# Designing an antibody Fv against HypA

The target was hydrogenase maturation factor HypA from Cohaesibacter.

Target sequence: MHELSLCQSLIQLTERIANSYNASKVIGVTVEMGTAVAIEEDTFRFCFDAVANDTIADGSKLTIEWIRLKLQCQLCGNSYHPTSPVIPEPCPQCGSFDTKCLSGREFTVKHIEVEEKAKEIELH

Starting Fv, numbered sequentially along each chain: VH: QVQLQQSGAELARPGASVKLSCKATGYTFTDYVMQWVKQRPGQGMEWIGAILPSYGVGRYTQKFKGKATLTADKSSSTAFMQLRSLASEDSAVYYCAREKLSGHFGDADYWGQGTTLTVSS VL: QAVVTQESALTTSPGETVTLTCRSSTGAGTDDGYFNWVQEKPDHLFTGLIGGTTNRLPGVPARFSGSLIGDKAALTITGAQTEDEAIYFCALATRANVVFGGGTKLTVL

The two are predicted to dock like this:
């Protein structure tokens, strides 16, 4: 239930943010999503629409901004983007599998757009 | 071969509830969305909503929120629609239709044969 | 809410090319929506024909095609056959909703 659990958390957070600004409706949600989060996009989008259906975010547009997986080799220090987020690859410079993830595991709300003035509420 | 077999005709009284079924065969039930559509005689078609059986989550149009509840049983590959607080305007033929997930609705390819619901006093 | 409008009836002959049209009050298919086509034959026999405005669904004969012509969606039957006599529904579909037209009765004489 990976996609569903993420959507439930996303909608709960979106509701809290929108309510803190006294918004009447959410019309857009933009998320930053790391490629290593490994969601199936169409499933995630269906779950988002379904979870939102009874909330202030019903019918809102979901925008996903993807962030590429980036690793740093711990042996030689080389940083690189692997060709697969799920299949282990050795460092292309030295062949080590000892790596640290620098990016690609994000799941954050970047901003929401609310009704009445179509405002974007940017989050950091 | 894909088949959607819907339950038989229903006769109900105003205020009652009914549960319609749609049994899927010939494909992997959890790989597809199941949509539900209402058709009244002499009127067009109305989309009720859709369910993703793998997750058991559904989406409804505003008109059918509170009226319809969509569920699915993965072990029997069967989708269900419950209609509550029946009234004469609920008399119709109800269809299930299969659709592969996409960025939108409306790619339904196979349809069930329909279930006729009659609500009479 | 969107209103989807279709011709109420059209007549053609076997072998002819016929085009059914579909227009939304909110505009042609864009990133916000797609037009789909469904065939209803007697005794409530429904078959999906076109999804995503232009994509022929599995098992649908090649004589059926979907397109956009200006601000309208179109279903074209190239070389109509007597078994194509049916009611054809157009629907505007989004992530949130599906809105059906009133249907076009196609007669093949």
């Amino acid at each position: 239930m990976h996609e569903l659990s993420l959507c439930q958390s996303l909608i709960q957070l979106t509701e809290r943010i929108a309510n803190s600004y006294n918004a009447s409706k959410v019309i857009g949600v933009t998320v930053e999503m790391g490629t290593a989060v490994a969601i199936e996009e169409d499933t995630f989008r269906f779950c988002f629409d379904a979870v939102a259906n009874d909330t202030i975010a019903d019918g809102s547009k979901l925008t996903i901004e993807w962030i590429r997986l980036k690793l740093q080799c711990q042996l030689c220090g080389n940083s690189y983007h692997p060709t697969s987020p799920v299949i282990p690859e050795p460092c292309p410079q030295c062949g080590s599998f000892d790596t640290k993830c620098l990016s690609g595991r994000e799941f954050t709300v970047k901003h929401i757009e609310v009704e009445e003035k179509a405002k974007e509420i940017e989050l950091h | 071969q894909v088949q959607l077999q819907q339950s038989g005709a229903e006769l109900a009284r105003p205020g009652a509830s009914v549960k319609l079924s749609c049994k899927a065969t010939g494909y992997t039930f959890t790989d597809y969305v199941m949509q539900w559509v209402k058709q009244r005689p002499g009127q067009g078609m109305e989309w009720i909503g859709a369910i993703l059986p793998s997750y058991g989550v559904g989406r409804y149009t505003q008109k059918f929120k509170g009226k319809a509840t969509l569920t699915a049983d993965k072990s029997s590959s069967t989708a269900f629609m419950q209609l509550r607080s029946l009234a004469s305007e609920d008399s119709a033929v109800y269809y299930c239709a299969r659709e592969k997930l996409s960025g939108h609705f409306g790619d339904a390819d196979y349809w069930g044969q329909g279930t006729t619901l009659t609500v009479s006093s | 809410q969107a209103v989807v409008t279709q011709e109420s009836a059209l007549t053609t002959s076997p072998g002819e090319t016929v085009t059914l049209t579909c227009r939304s009050s909110t505009g042609a298919g864009t990133d916000d929506g797609y037009f789909n086509w469904v065939q209803e034959k007697p005794d409530h026999l429904f078959t999906g024909l076109i999804g995503g405005t232009t994509n022929r669904l599995p098992g649908v004969p090649a004589r059926f095609s979907g397109s956009l012509i200006g601000d309208k969606a179109a279903l074209t039957i190239t070389g109509a056959q007597t078994e194509d006599e049916a009611i054809y529904f157009c629907a505007l579909a989004t992530r949130a909703n599906v809105v059906f037209g009133g249907g076009t009765k196609l007669t093949v004489l």

All structures and changes in binding described here were predicted by a computational model, and none was measured.

## Heavy L52Y

The first variant, heavy L52Y in CDR-H2, was predicted to be severely damaging. In the starting design, L52 packed against F46, an aromatic residue on a target helix. With tyrosine there, the model could not place the antibody confidently, so the new contacts were unknown. A larger, rigid ring may not have fitted the space that leucine occupied.

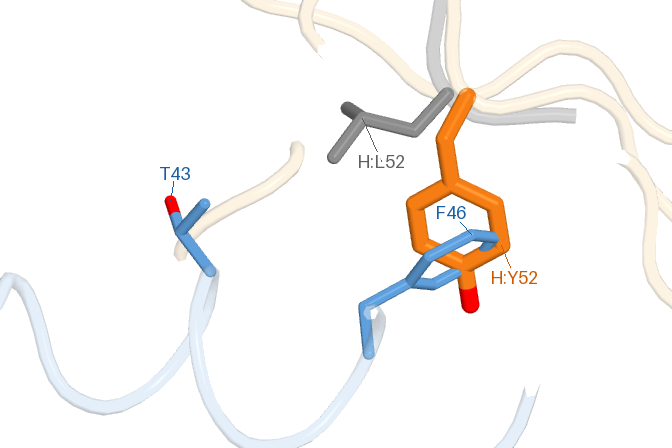
Heavy L52Y laid onto the earlier pose near target T43 and F46, with the old side chain in gray, the new one in orange and the target residues in blue. In every panel, a dashed line is a polar contact in that particular model; the text follows the consensus of the predictions, so the two can differ.

## Heavy L52S

Predicted affinity fell sharply with heavy L52S, which also yielded no reliable pose. Serine is small and polar, and could offer F46 little of leucine's nonpolar surface. Taken with the tyrosine result, this suggested that the position needed a hydrophobic side chain of about leucine's size.

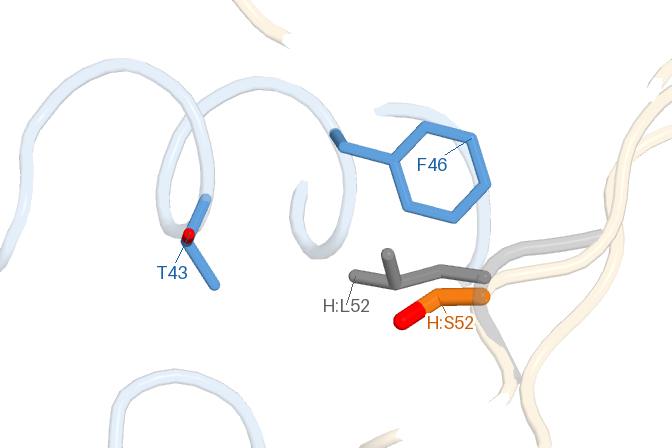
Heavy L52S beside target T43 and F46.

## Heavy V33P

Heavy V33P, in CDR-H1, was expected to give a weaker binder. V33 had also rested against target F46, and the variant's placement was too uncertain to show what became of that contact. Proline restricts the backbone and lacks an amide hydrogen, so it may have distorted the structure that held this position against the ring.

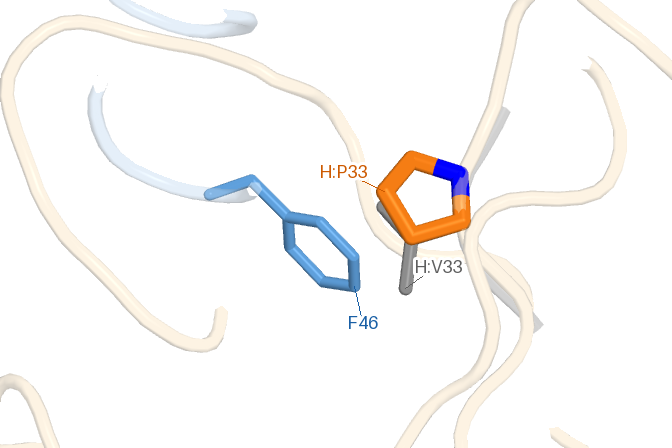
Heavy V33P beside target F46.

## Heavy F105S

Heavy F105S, in CDR-H3, was predicted to be tolerated, with about the same affinity as the parent sequence. F105 had packed on target F46, whereas serine made no consistent contact with the target. The residues around F46 therefore seemed unequal in importance, since this one could be lost at little predicted cost. The mutation was not kept.

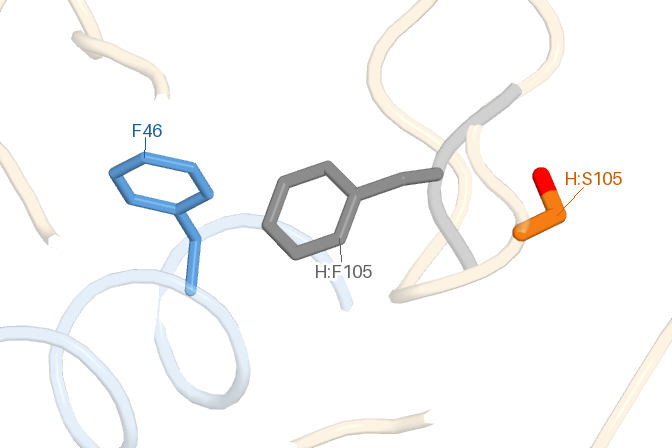
Heavy F105S beside target F46.

## Heavy S102K

Predicted affinity rose with heavy S102K, also in CDR-H3. Serine had only grazed target D42, while the longer lysine packed against it. A positive charge near an aspartate is generally favorable and may have helped, although the model showed packing rather than a salt bridge. This variant became the parent sequence.

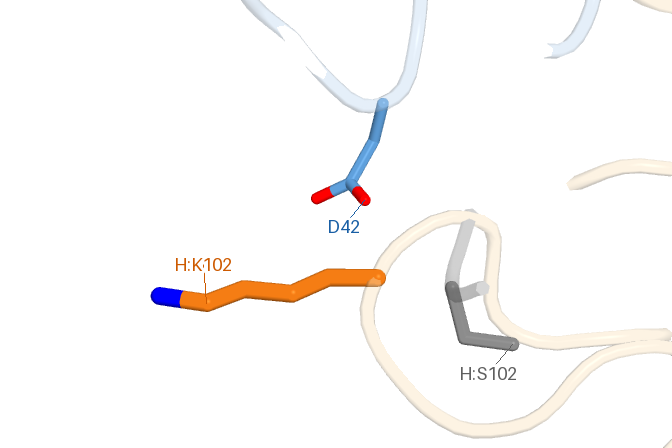
Heavy S102K beside target D42.

## Light R95M

Light R95M, in CDR-L3, was expected to produce a much weaker binder. R95 had formed a salt bridge with target D49 in the starting design, though in the current parent sequence it was notable only for lying near the like-charged target R45. Methionine removed that possible repulsion but barely reached D49.

Elsewhere, heavy R59 stopped packing on target N53, and heavy K65 lost its hydrogen bond to the N53 backbone and packed on target D54. Any relief near R45 seemed to be outweighed by the loss of a positive charge near D49 and the changes around N53. Arginine stayed.

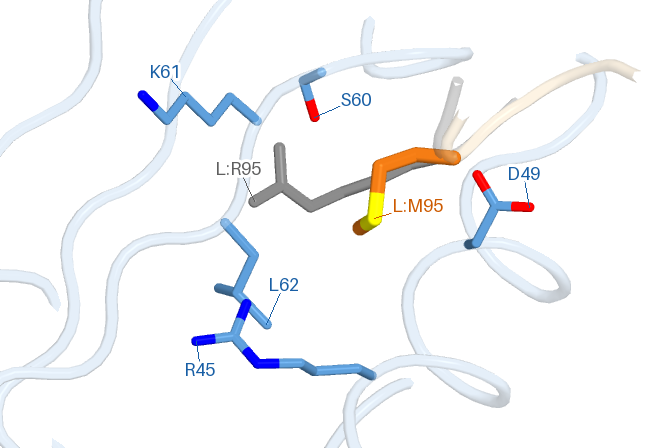
Light R95M among target R45, D49, S60, K61 and L62.

## Heavy Y55H

The CDR-H2 mutation heavy Y55H was predicted to be advantageous. Tyrosine had packed on target M1, T43 and C47 and formed a hydrogen bond with target E3. Histidine kept these contacts and added a hydrogen bond to the M1 backbone, although heavy L101 lost its packing on target F46. The smaller ring, with nitrogens able to donate or accept hydrogen bonds, probably suited the polar surroundings of the target's N-terminus. H55 joined K102 in the parent sequence.

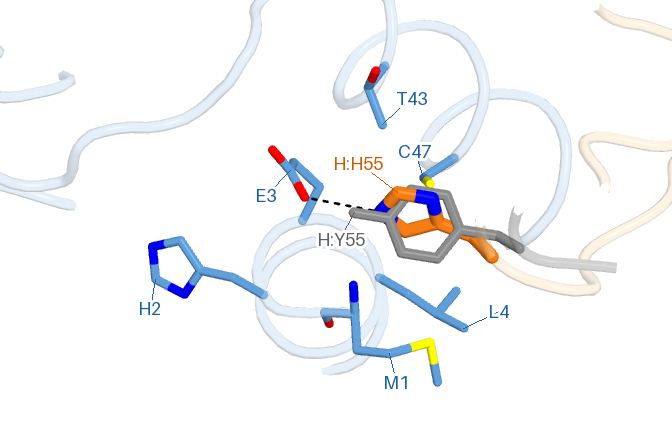
Heavy Y55H among target M1, H2, E3, L4, T43 and C47.

## Heavy A50F

With heavy A50F, predicted affinity dropped steeply. This CDR-H2 alanine had packed on target F46, and the phenylalanine variant gave no trustworthy pose. Aromatic rings often pack well together, but where a methyl group already reached F46 there was probably no room for a ring. The parent sequence was unchanged.

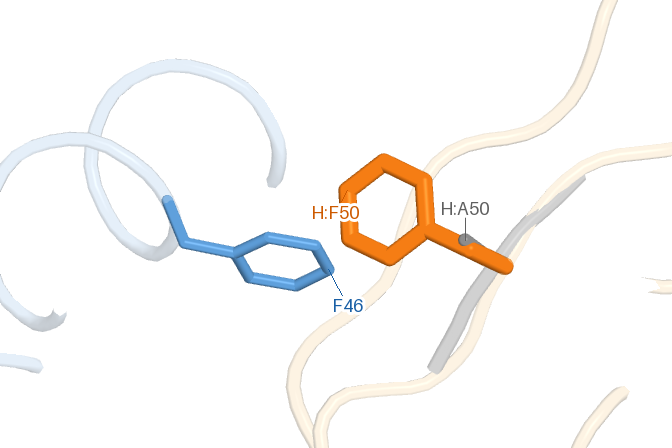
Heavy A50F laid onto the earlier pose beside target F46.

## Light R95Y

Light R95Y was predicted to be highly damaging. In this parent sequence R95 packed on target K61, and tyrosine did the same, so the local contacts did not explain the result. Farther away, heavy K65 lost both its packing and its backbone hydrogen bond with target N53 and came to lie against target D54. The resemblance to the methionine variant suggested that an uncharged residue at light 95 altered how the whole antibody sat.

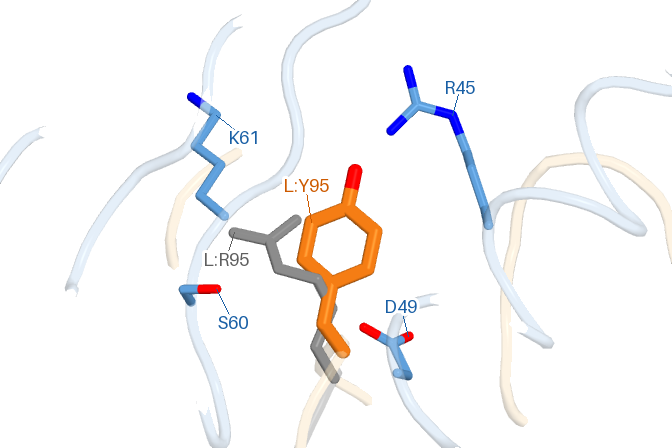
Light R95Y among target R45, D49, S60 and K61.

## Heavy V33I

Heavy V33I left predicted affinity essentially unchanged. Isoleucine packed on target F46 just as valine had. Both are hydrophobic and branched at the beta carbon, and the site appeared to accept the extra carbon without benefiting from it. This fitted the idea that proline's problem lay in the backbone. Valine was retained.

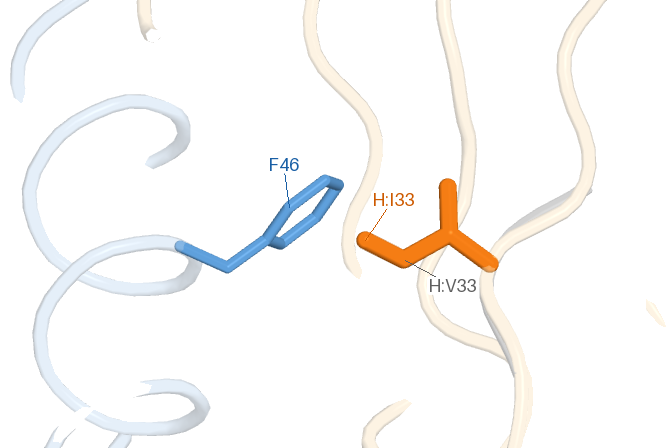
Heavy V33I beside target F46.

## Light A96V

Light A96V, in CDR-L3, was expected to make a stronger binder. Alanine had made no lasting contact with the target, whereas valine packed on target D49. Neighboring light R95 also gained a hydrogen bond to the backbone of target G59, while heavy H55 lost its packing on target M1. The modest extra bulk may have filled a gap beside D49 and helped position the arginine. V96 was carried forward with K102 and H55.

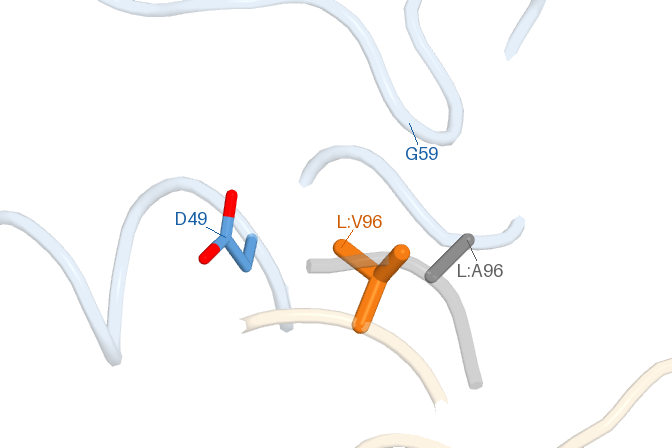
Light A96V beside target D49 and G59.

## Heavy V57Y

A large fall in predicted affinity followed heavy V57Y in CDR-H2. Valine had nestled against target L4, F46, C47 and A50. Tyrosine kept L4 and A50 and reached target V51, but gave up F46 and C47. Heavy K65 also lost its hydrogen bond and packing with target N53. The ring was probably too large for valine's niche, and the mutation was dropped.

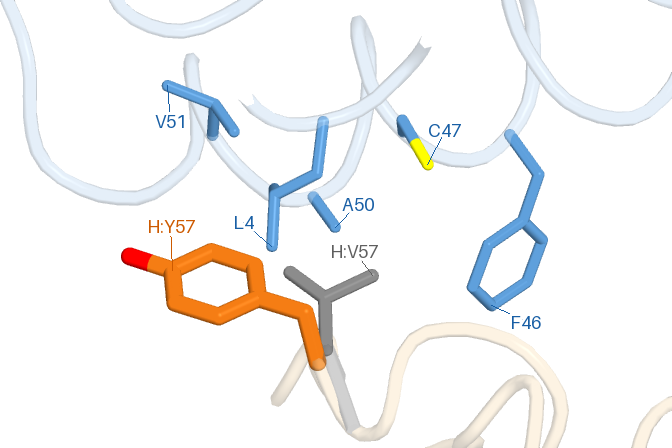
Heavy V57Y among target L4, F46, C47, A50 and V51.

## Light R95K

Light R95K was expected to be a weaker binder than the parent sequence. By this stage R95 packed on target D49, formed a salt bridge with it, and made hydrogen bonds to the backbone of target G59 and S60. Lysine kept the salt bridge and the S60 bond but lost the D49 packing and the G59 bond.

The predicted penalty was milder than those of methionine and tyrosine, although the parent sequences differed. Positive charge thus seemed to supply part of what was needed, with arginine's broad guanidinium group better able to engage several partners at once.

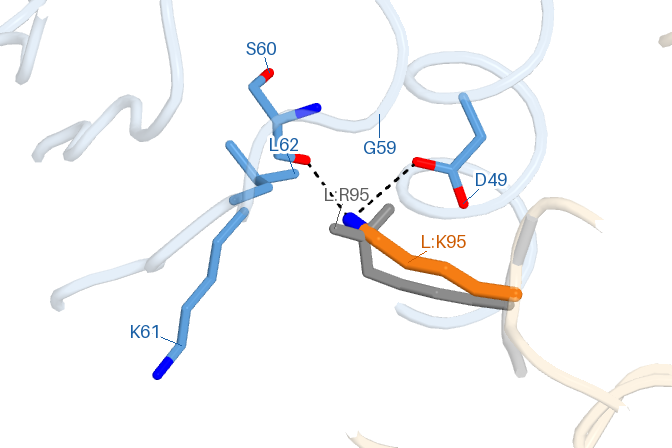
Light R95K among target D49, G59, S60, K61 and L62.

## Heavy G58T

The model predicted heavy G58T, in CDR-H2, to be very damaging. Glycine and threonine both only brushed target A50, and the contact changes lay elsewhere. Heavy A50 lost its packing on target F46, heavy R59 lost its packing on target A50, and the heavy Y60 backbone lost its hydrogen bond to target N53. Heavy K65 gained packing on target D54. Glycine may have allowed a backbone shape or a close approach that branched threonine could not, and it was kept.

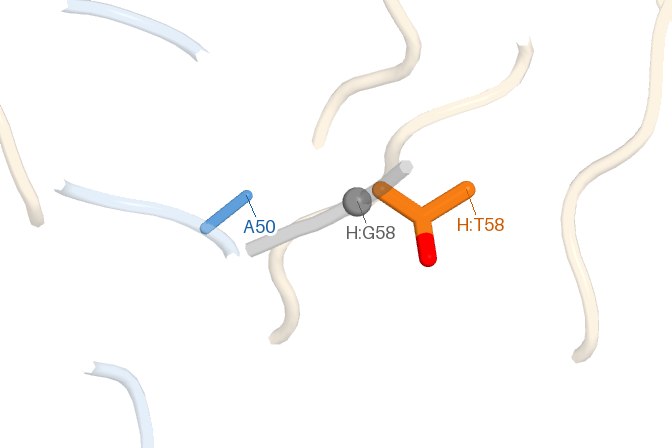
Heavy G58T beside target A50.

## Heavy R59H

Heavy R59H, at the next CDR-H2 position, was expected to yield a far weaker binder. R59 had packed along target D49, A50 and N53, donated a hydrogen bond to the D49 backbone and formed a salt bridge with target D58. No dependable pose emerged for the variant. Histidine is shorter and usually uncharged, so it probably could not both lie along the helix and pair with D58. The parent sequence kept its arginine.

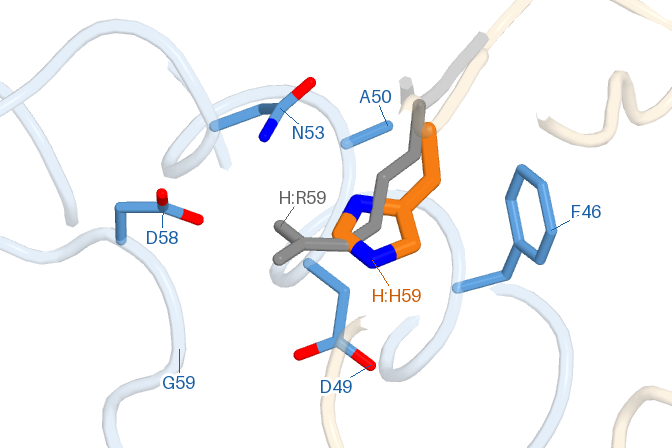
Heavy R59H laid onto the earlier pose among target F46, D49, A50, N53, D58 and G59.

## Heavy V57F

Predicted affinity fell heavily with heavy V57F. Like tyrosine, phenylalanine kept target L4 and A50 and traded F46 and C47 for V51. Heavy K65 again lost its hold on target N53, and heavy R59 stopped packing on target D49. New packing of heavy H55 on target M1, heavy K65 on target D54 and heavy F105 on target F46 did not compensate. Since both aromatic residues behaved alike, the likely cause was the bulk of the ring rather than tyrosine's hydroxyl.

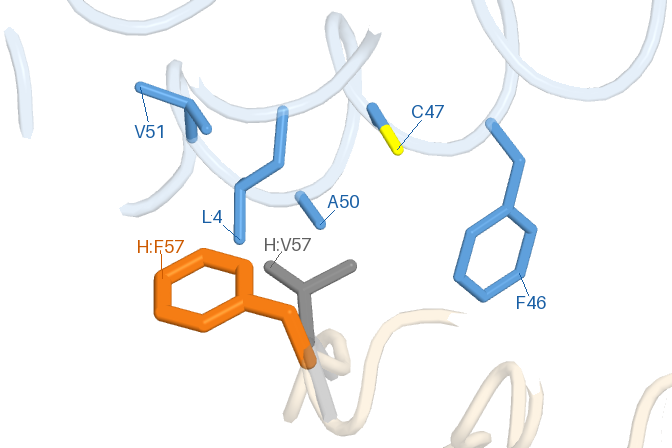
Heavy V57F among target L4, F46, C47, A50 and V51.

## Heavy S102K, heavy Y55H and light A96V together

The best design combined these three mutations. It had a confidently modelled interface and was expected to be a much stronger binder than the starting Fv.

Final sequence: VH: QVQLQQSGAELARPGASVKLSCKATGYTFTDYVMQWVKQRPGQGMEWIGAILPSHGVGRYTQKFKGKATLTADKSSSTAFMQLRSLASEDSAVYYCAREKLKGHFGDADYWGQGTTLTVSS VL: QAVVTQESALTTSPGETVTLTCRSSTGAGTDDGYFNWVQEKPDHLFTGLIGGTTNRLPGVPARFSGSLIGDKAALTITGAQTEDEAIYFCALATRVNVVFGGGTKLTVL

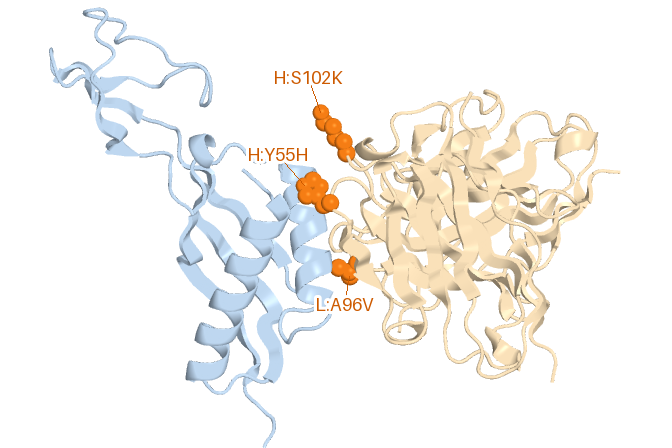
The final complex, with the target in pale blue, the binder in pale orange and the side chains that differ from the start as orange spheres.

## What the predictions favored against HypA

The modelled interface centered on target F46, surrounded by heavy V33, A50, L52, V57 and L101. The predictions favored compact aliphatic side chains here: valine or isoleucine at heavy 33, alanine at 50, leucine at 52 and valine at 57. They disfavored aromatic rings at heavy 50, 52 and 57, serine at 52 and proline at 33. Heavy F105 appeared dispensable, while heavy G58 was best left as glycine despite its minimal contact.

Around target D49, N53 and the loop from D58 to S60, the predictions favored arginine at both heavy 59 and light 95, where it combined a salt bridge with hydrogen bonds to the target backbone. Even lysine fell short at light 95. The framework residues heavy Y60 and K65 were never mutated, but the loss of their hydrogen bonds to N53 accompanied several large predicted declines, so those bonds seemed worth preserving.

The predicted gains came from around this core: lysine at heavy 102 against target D42, valine at light 96 against target D49, and histidine at heavy 55. That histidine retained its bond to target E3 and its packing on T43 and C47 in the final model, though no longer its contacts with M1. Overall, the predictions favored keeping the snug fit around F46 and both arginines while refining the contacts beside the target's acidic residues.